How does a small protein grip a surface where greasy side chains lie among charged ones, mostly on loops? That is the problem at this site on a bacterial histidine triad nucleotide-binding protein. Covering its leucine, isoleucines and prolines also means approaching acids and arginines that are costly to take out of water.

Here is the target: MTESEDCLFCRIRDGEIPGEFVHRDDKAFAIRDISPRAPVHILIIPTEHIPSVGEITDAQLPVMGTLTGIANRLAKSEGISESGYRLAINNGPDAHMTVPHLHMHLIGGRSLGAEG

And here is our starting minibinder, 80 residues long: SAERRLRRIFEAIERFLNQMARRRGYEDASFRWRHRGRVFEMEVKAPEAFYEGYAYVAYLDRIARKRGFRFRARVERLPR

Predicted complex (target, then binder):
């Protein structure tokens, strides 16, 4: 069995496990975090299983632009473009990465604390 | 069926939570699901600091109830 067959986000992508989708296309999808840290907390996730940002290949790098573009569109539709938002990608145990599938956090809707 | 789908979801999240507990160094933590009739159960052994584990248990509660099943949790809070 491969990592993608055992991956929570791949199974959500495939409809095996439910998620609260706010965006979906052939390159990426976005779901609301089940334990939100702020009024807006969305996970933006490539459809391709990439284990972490630290393991991204040169061929995969364009996906980062795709995720950022989706993040900005969601920030606008969520009404936080003006007030501000944080984009975060966790890598490794010290950053508390929960699912080993690359994902970008979009966090906003209140005044946020400092990084780290 | 709804029942089979829920069993798959519980199995997937149980595995994920146990894996995450190990990655976080919570060596004594464990999550085990059971299913009997119209009731899904979670046996939870975890420190309070592992708040994501509890959040996912609450999520399982919601999806089971939404599909017409009852949910029960048995929780043992570990010191660490």
């Amino acid at each position: 069995m491969t990592e993608s067959e055992d991956c929570l986000f791949c199974r959500i992508r495939d409809g095996e496990i439910p998620g609260e989708f706010v965006h979906r296309d052939d390159k990426a999808f976005a779901i609301r975090d089940i334990s939100p840290r702020a009024p807006v907390h969305i996970l933006i996730i490539p459809t391709e299983h990439i284990p972490s940002v630290g393991e991204i290949t040169d061929a995969q790098l364009p996906v980062m632009g795709t995720l950022t573009g989706i993040a900005n569109r969601l920030a606008k539709s969520e009404g936080i473009s003006e007030s501000g938002y944080r984009l975060a990608i966790n890598n490794g145990p010290d950053a508390h990465m929960t699912v080993p599938h690359l994902h970008m956090h979009l966090i906003g809707g209140r005044s946020l604390g400092a990084e780290g | 069926s709804a029942e089979r789908r829920l069993r798959r979801i519980f199995e997937a999240i149980e595995r994920f939570l146990n894996q995450m507990a190990r990655r976080r160094g919570y060596e004594d933590a464990s999550f085990r699901w059971r299913h009997r009739g119209r009731v899904f159960e979670m046996e939870v052994k975890a420190p309070e600091a592992f708040y994501e584990g509890y959040a996912y248990v609450a999520y399982l509660d919601r999806i089971a109830r939404k599909r017409g099943f009852r949910f029960r949790a048995r929780v043992e809070r570990l010191p660490r």

All the structures and binding outcomes that follow come from computation, and none has been measured. The binder meets the target with two helices. Substitutions are always in the binder, and each design is built on the running best and compared with it.

We begin with R to D at position 8 and Y to W at position 56, which rank far worse. On the first helix, R8 only grazes target R11, while Y56, on the second, lies against target L8 and I34. The variant cannot be placed reliably. Tryptophan may be too bulky, but we cannot separate the substitutions.

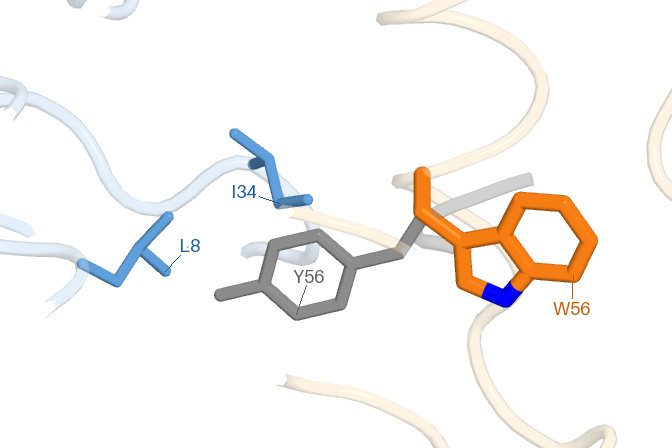
Y to W at position 56, laid onto the earlier pose, with the old side chain gray, the new one orange, and target L8 and I34 blue. Here and below, any dashes link polar atoms that lie close in one sampled model; some don't hold up in repeat predictions, and the text doesn't count them.

Next come F to L at position 16 and M to I at position 20, predicted to impair binding severely. In the start, F16 touches target L8, T98 and V99, and M20 touches T98. No dependable pose emerges, perhaps because the shorter replacements cannot reach across from the first helix.

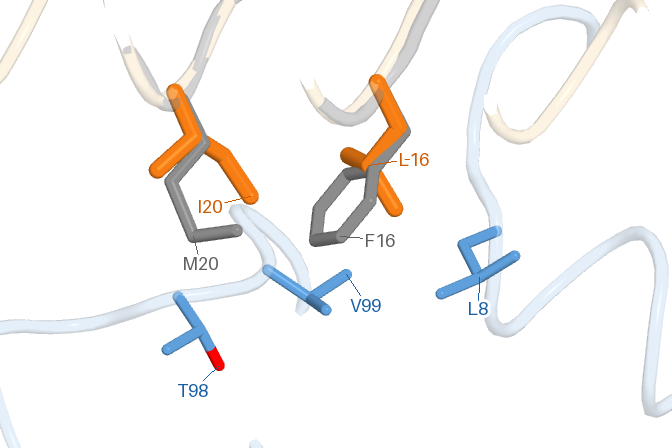
F to L at position 16 and M to I at position 20, overlaid on the earlier pose near target L8, T98 and V99.

Now take R to L at position 24. It ranks far better and becomes the running best. Both side chains rest against target H96, which binder E52 now touches too. Leucine plausibly covers the histidine ring without the cost of partly burying a charge.

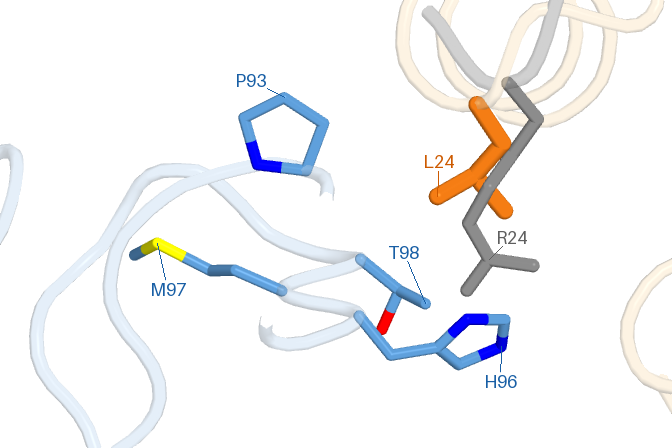
R to L at position 24, with target P93, H96, M97 and T98.

Adding A to L at position 12 and Y to R at position 51 is predicted to boost binding greatly, so we keep both. L12 meets target R11 and I17, as alanine does, and probably fills the space better. R51 inherits tyrosine's contact with target R37 despite their like charges, and binder A55 gains target I34 and S35. The credit belongs to the pair.

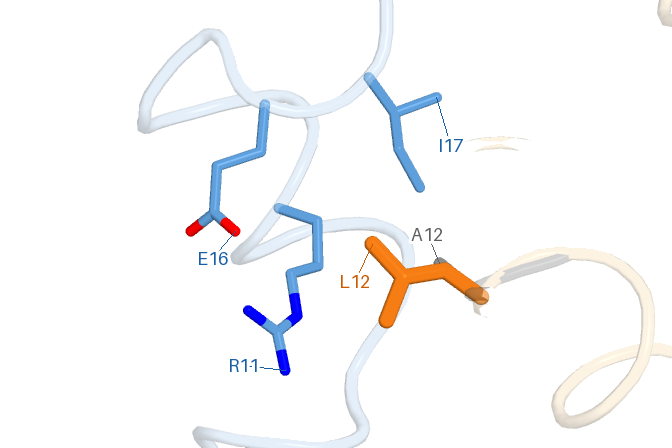
A to L at position 12, with target R11, E16 and I17.

With I to Y at position 9 and Y to V at position 59, the design ranks far worse. Position 9 still touches target P18. Valine keeps target I34 but gives up I17 and tyrosine's hydrogen bond to the P18 backbone, while binder A55 loses target S35. Valine may be too short, though Y9 could share the blame.

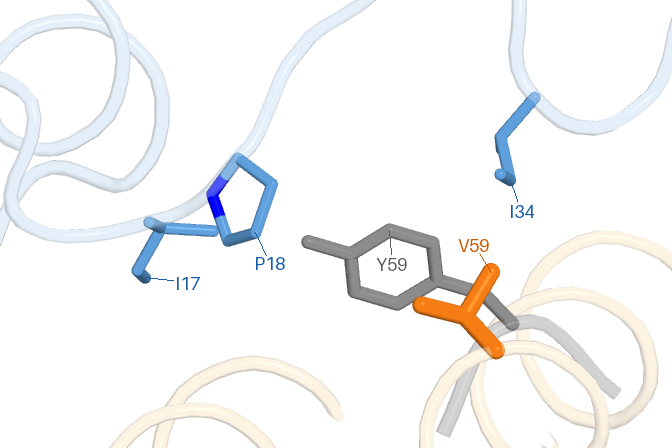
Y to V at position 59, with target I17, P18 and I34.

What about M to K at position 20 with Y to K at position 56? They are predicted to diminish binding sharply, leaving no trustworthy pose. M20 covers target T98, and Y56 covers target L8 and I34, surfaces that presumably offer little to compensate a buried charge.

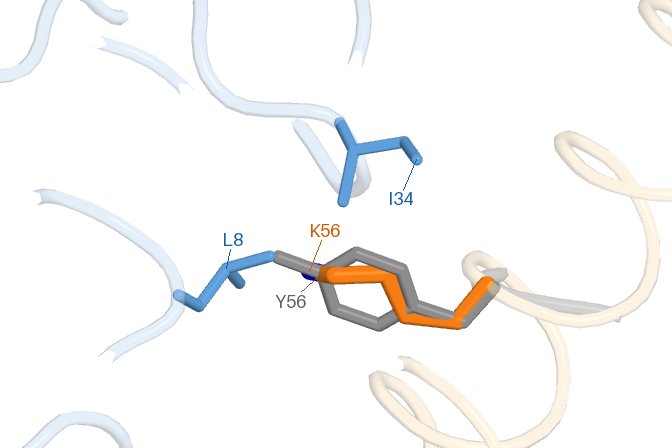
Y to K at position 56, overlaid on the earlier pose near target L8 and I34.

R to E at position 8 ranks about the same and is not kept. It removes a positive charge near target R11, but glutamate finds no lasting partner. New contacts from binder R5 to target E16, and binder Y59 to target P18, bring no evident advantage.

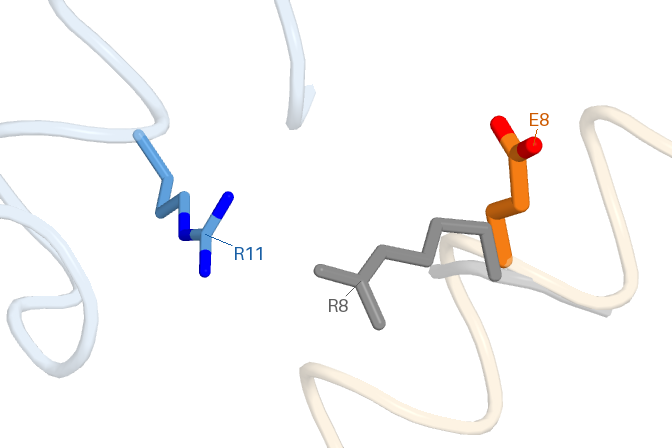
R to E at position 8, with target R11.

E to Y at position 52 leaves predicted binding essentially unchanged, so E52 stays. Glutamate makes a salt bridge to target R37 and a hydrogen bond to target H96. Tyrosine instead leans on target I34 and S35 while retaining T98, apparently an even trade of polar contacts for packing.

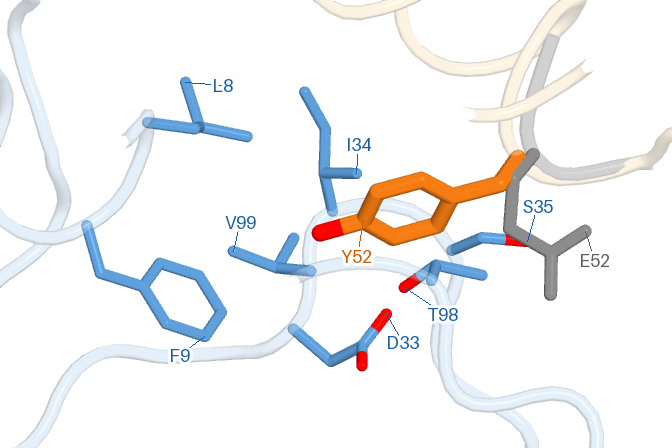
E to Y at position 52, with target residues including I34, S35 and T98.

The next design combines L to W at position 12 with L to I at position 24, and ranks worse. Tryptophan adds target D6, C7 and L8 to its neighbours, while isoleucine holds target T98 but loses H96. That loss may matter, or tryptophan may crowd its surroundings.

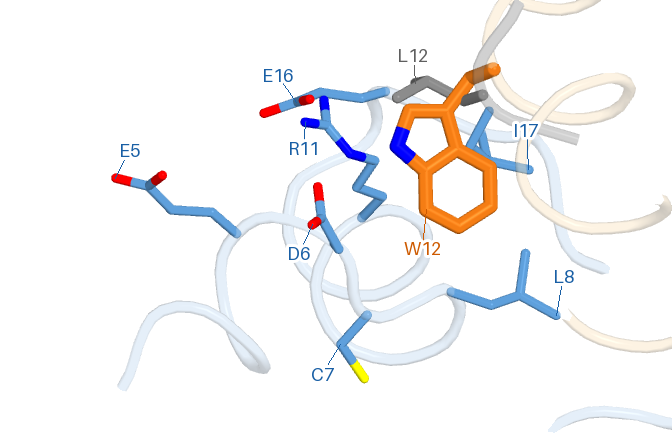
L to W at position 12, with target residues including D6, C7, L8, R11 and I17.

A to G at position 55 makes little difference to the ranking, and we retain alanine. Without the methyl group, this position scarcely reaches target I34 and S35, suggesting that those contacts contribute little.

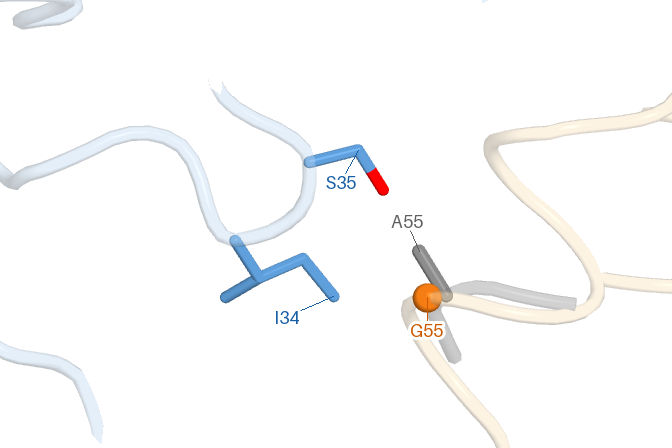
A to G at position 55, with target I34 and S35.

Consider I to L at position 13 and Y to L at position 59. Together they are predicted to improve binding, and both enter the running best. Position 13 still touches target I17. L59 keeps target I34 but loses I17 and the P18 hydrogen bond, as valine does, and binder I9 leaves P18. The contacts do not explain the gain, though that hydrogen bond appears dispensable.

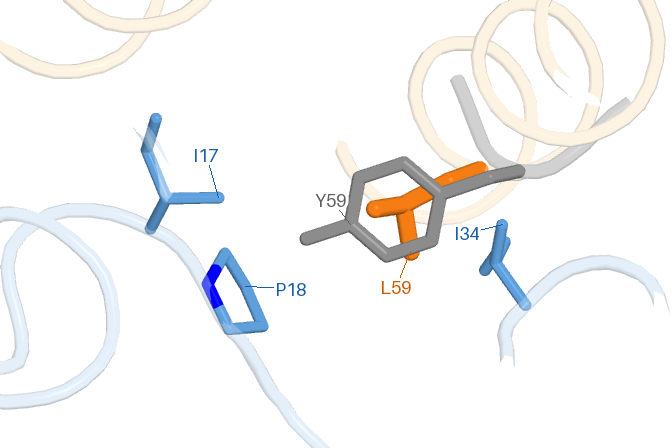
Y to L at position 59, with target I17, P18 and I34.

R to K at position 15 with R to S at position 51 ranks roughly level, and neither is carried forward. Lysine preserves the salt bridge to target D6. Serine hydrogen bonds to target S35, replacing arginine's bond to the target P36 backbone. Leaving target R37 removes both packing and repulsion, which may cancel.

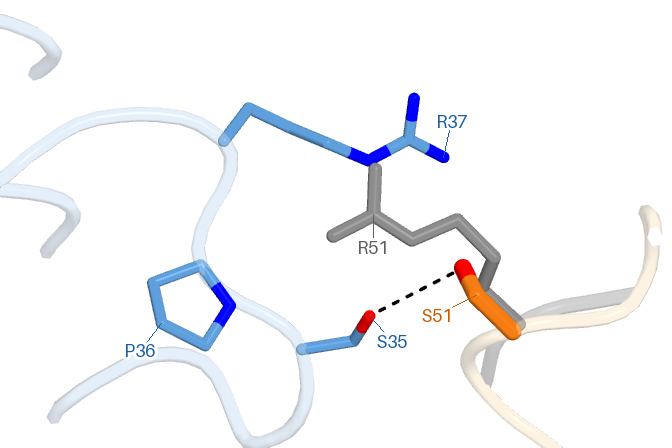
R to S at position 51, with target S35, P36 and R37.

L to R at position 24 and R to Y at position 51 restore two starting residues, and are predicted to impair binding. R24 touches target T98 but not H96, to which binder E52 also loses its hydrogen bond. Y51 gives up target P36 and R37 and only brushes S35. Either set of losses could be responsible.

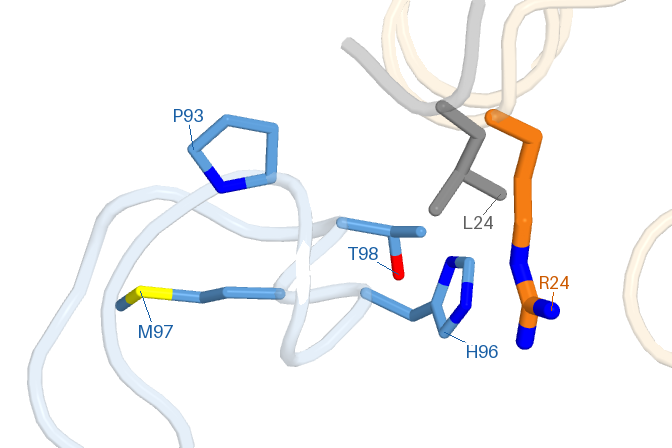
L to R at position 24, with target P93, H96, M97 and T98.

Pair L to Q at position 24 with Y to L at position 26, and the design ranks far worse. Glutamine lets go of target H96 and T98, and binder F16 loses target R11 and I17. Position 26, in a loop, has no stable target contact either way. I suspect the polar glutamine, although L26 might disturb the binder's own fold.

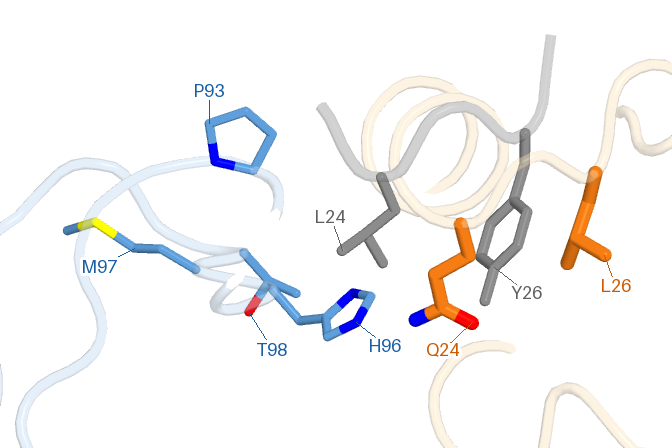
L to Q at position 24 and Y to L at position 26, with target P93, H96, M97 and T98.

L to F at position 24, alone, is predicted to diminish binding greatly. Phenylalanine still touches target H96 and T98, but binder F16 trades target D6 and C7 for V99. The larger ring may shift how the first helix sits.

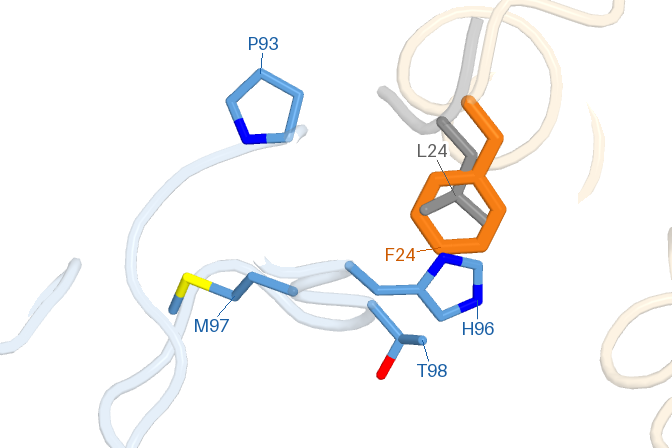
L to F at position 24, with target P93, H96, M97 and T98.

For Y to E at position 56, the ranking is far worse. Glutamate keeps target I34 but loses L8, and the binder adopts a different pose. A carboxylate probably suits this greasy patch poorly.

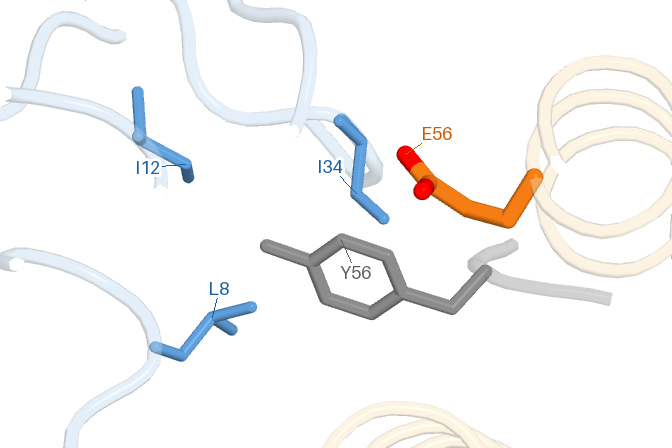
Y to E at position 56, with target L8, I12 and I34.

The best design overall therefore carries L12, L13, L24, R51 and L59. It ranks far better than the start, and its interface is predicted with confidence.

Its sequence is: SAERRLRRIFELLERFLNQMARRLGYEDASFRWRHRGRVFEMEVKAPEAFREGYAYVALLDRIARKRGFRFRARVERLPR

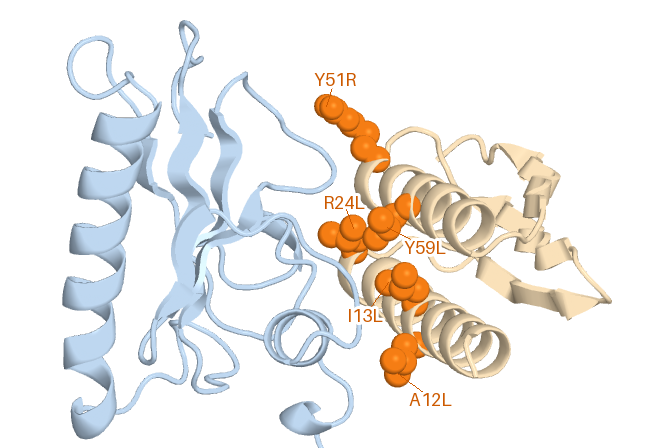
The final complex, with the target pale blue, the binder pale orange, and side chains that differ from the start as orange spheres.

So what does this target want? Along the binder's first helix, the predictions favor fitted hydrophobic side chains: L12 and L13 at target I17, F16 around target L8, and M20 at target T98. The clearest case is leucine at position 24, against target H96 and T98. Along the second helix, they favor Y56 over target L8 and I34, with L59 also at I34. Except at positions 24 and 56, these preferences rest on paired substitutions.

The polar contacts look more flexible. Binder position 15 accepts arginine or lysine opposite target D6, position 51 accepts hydrogen bonding through arginine or serine, and positions 8, 52 and 55 tolerate the alternatives tried. The predictions argue against charge at position 56 and arginine or phenylalanine at position 24. Less certainly, they disfavor isoleucine or glutamine at 24, valine at 59, and shorter side chains at 16 and 20.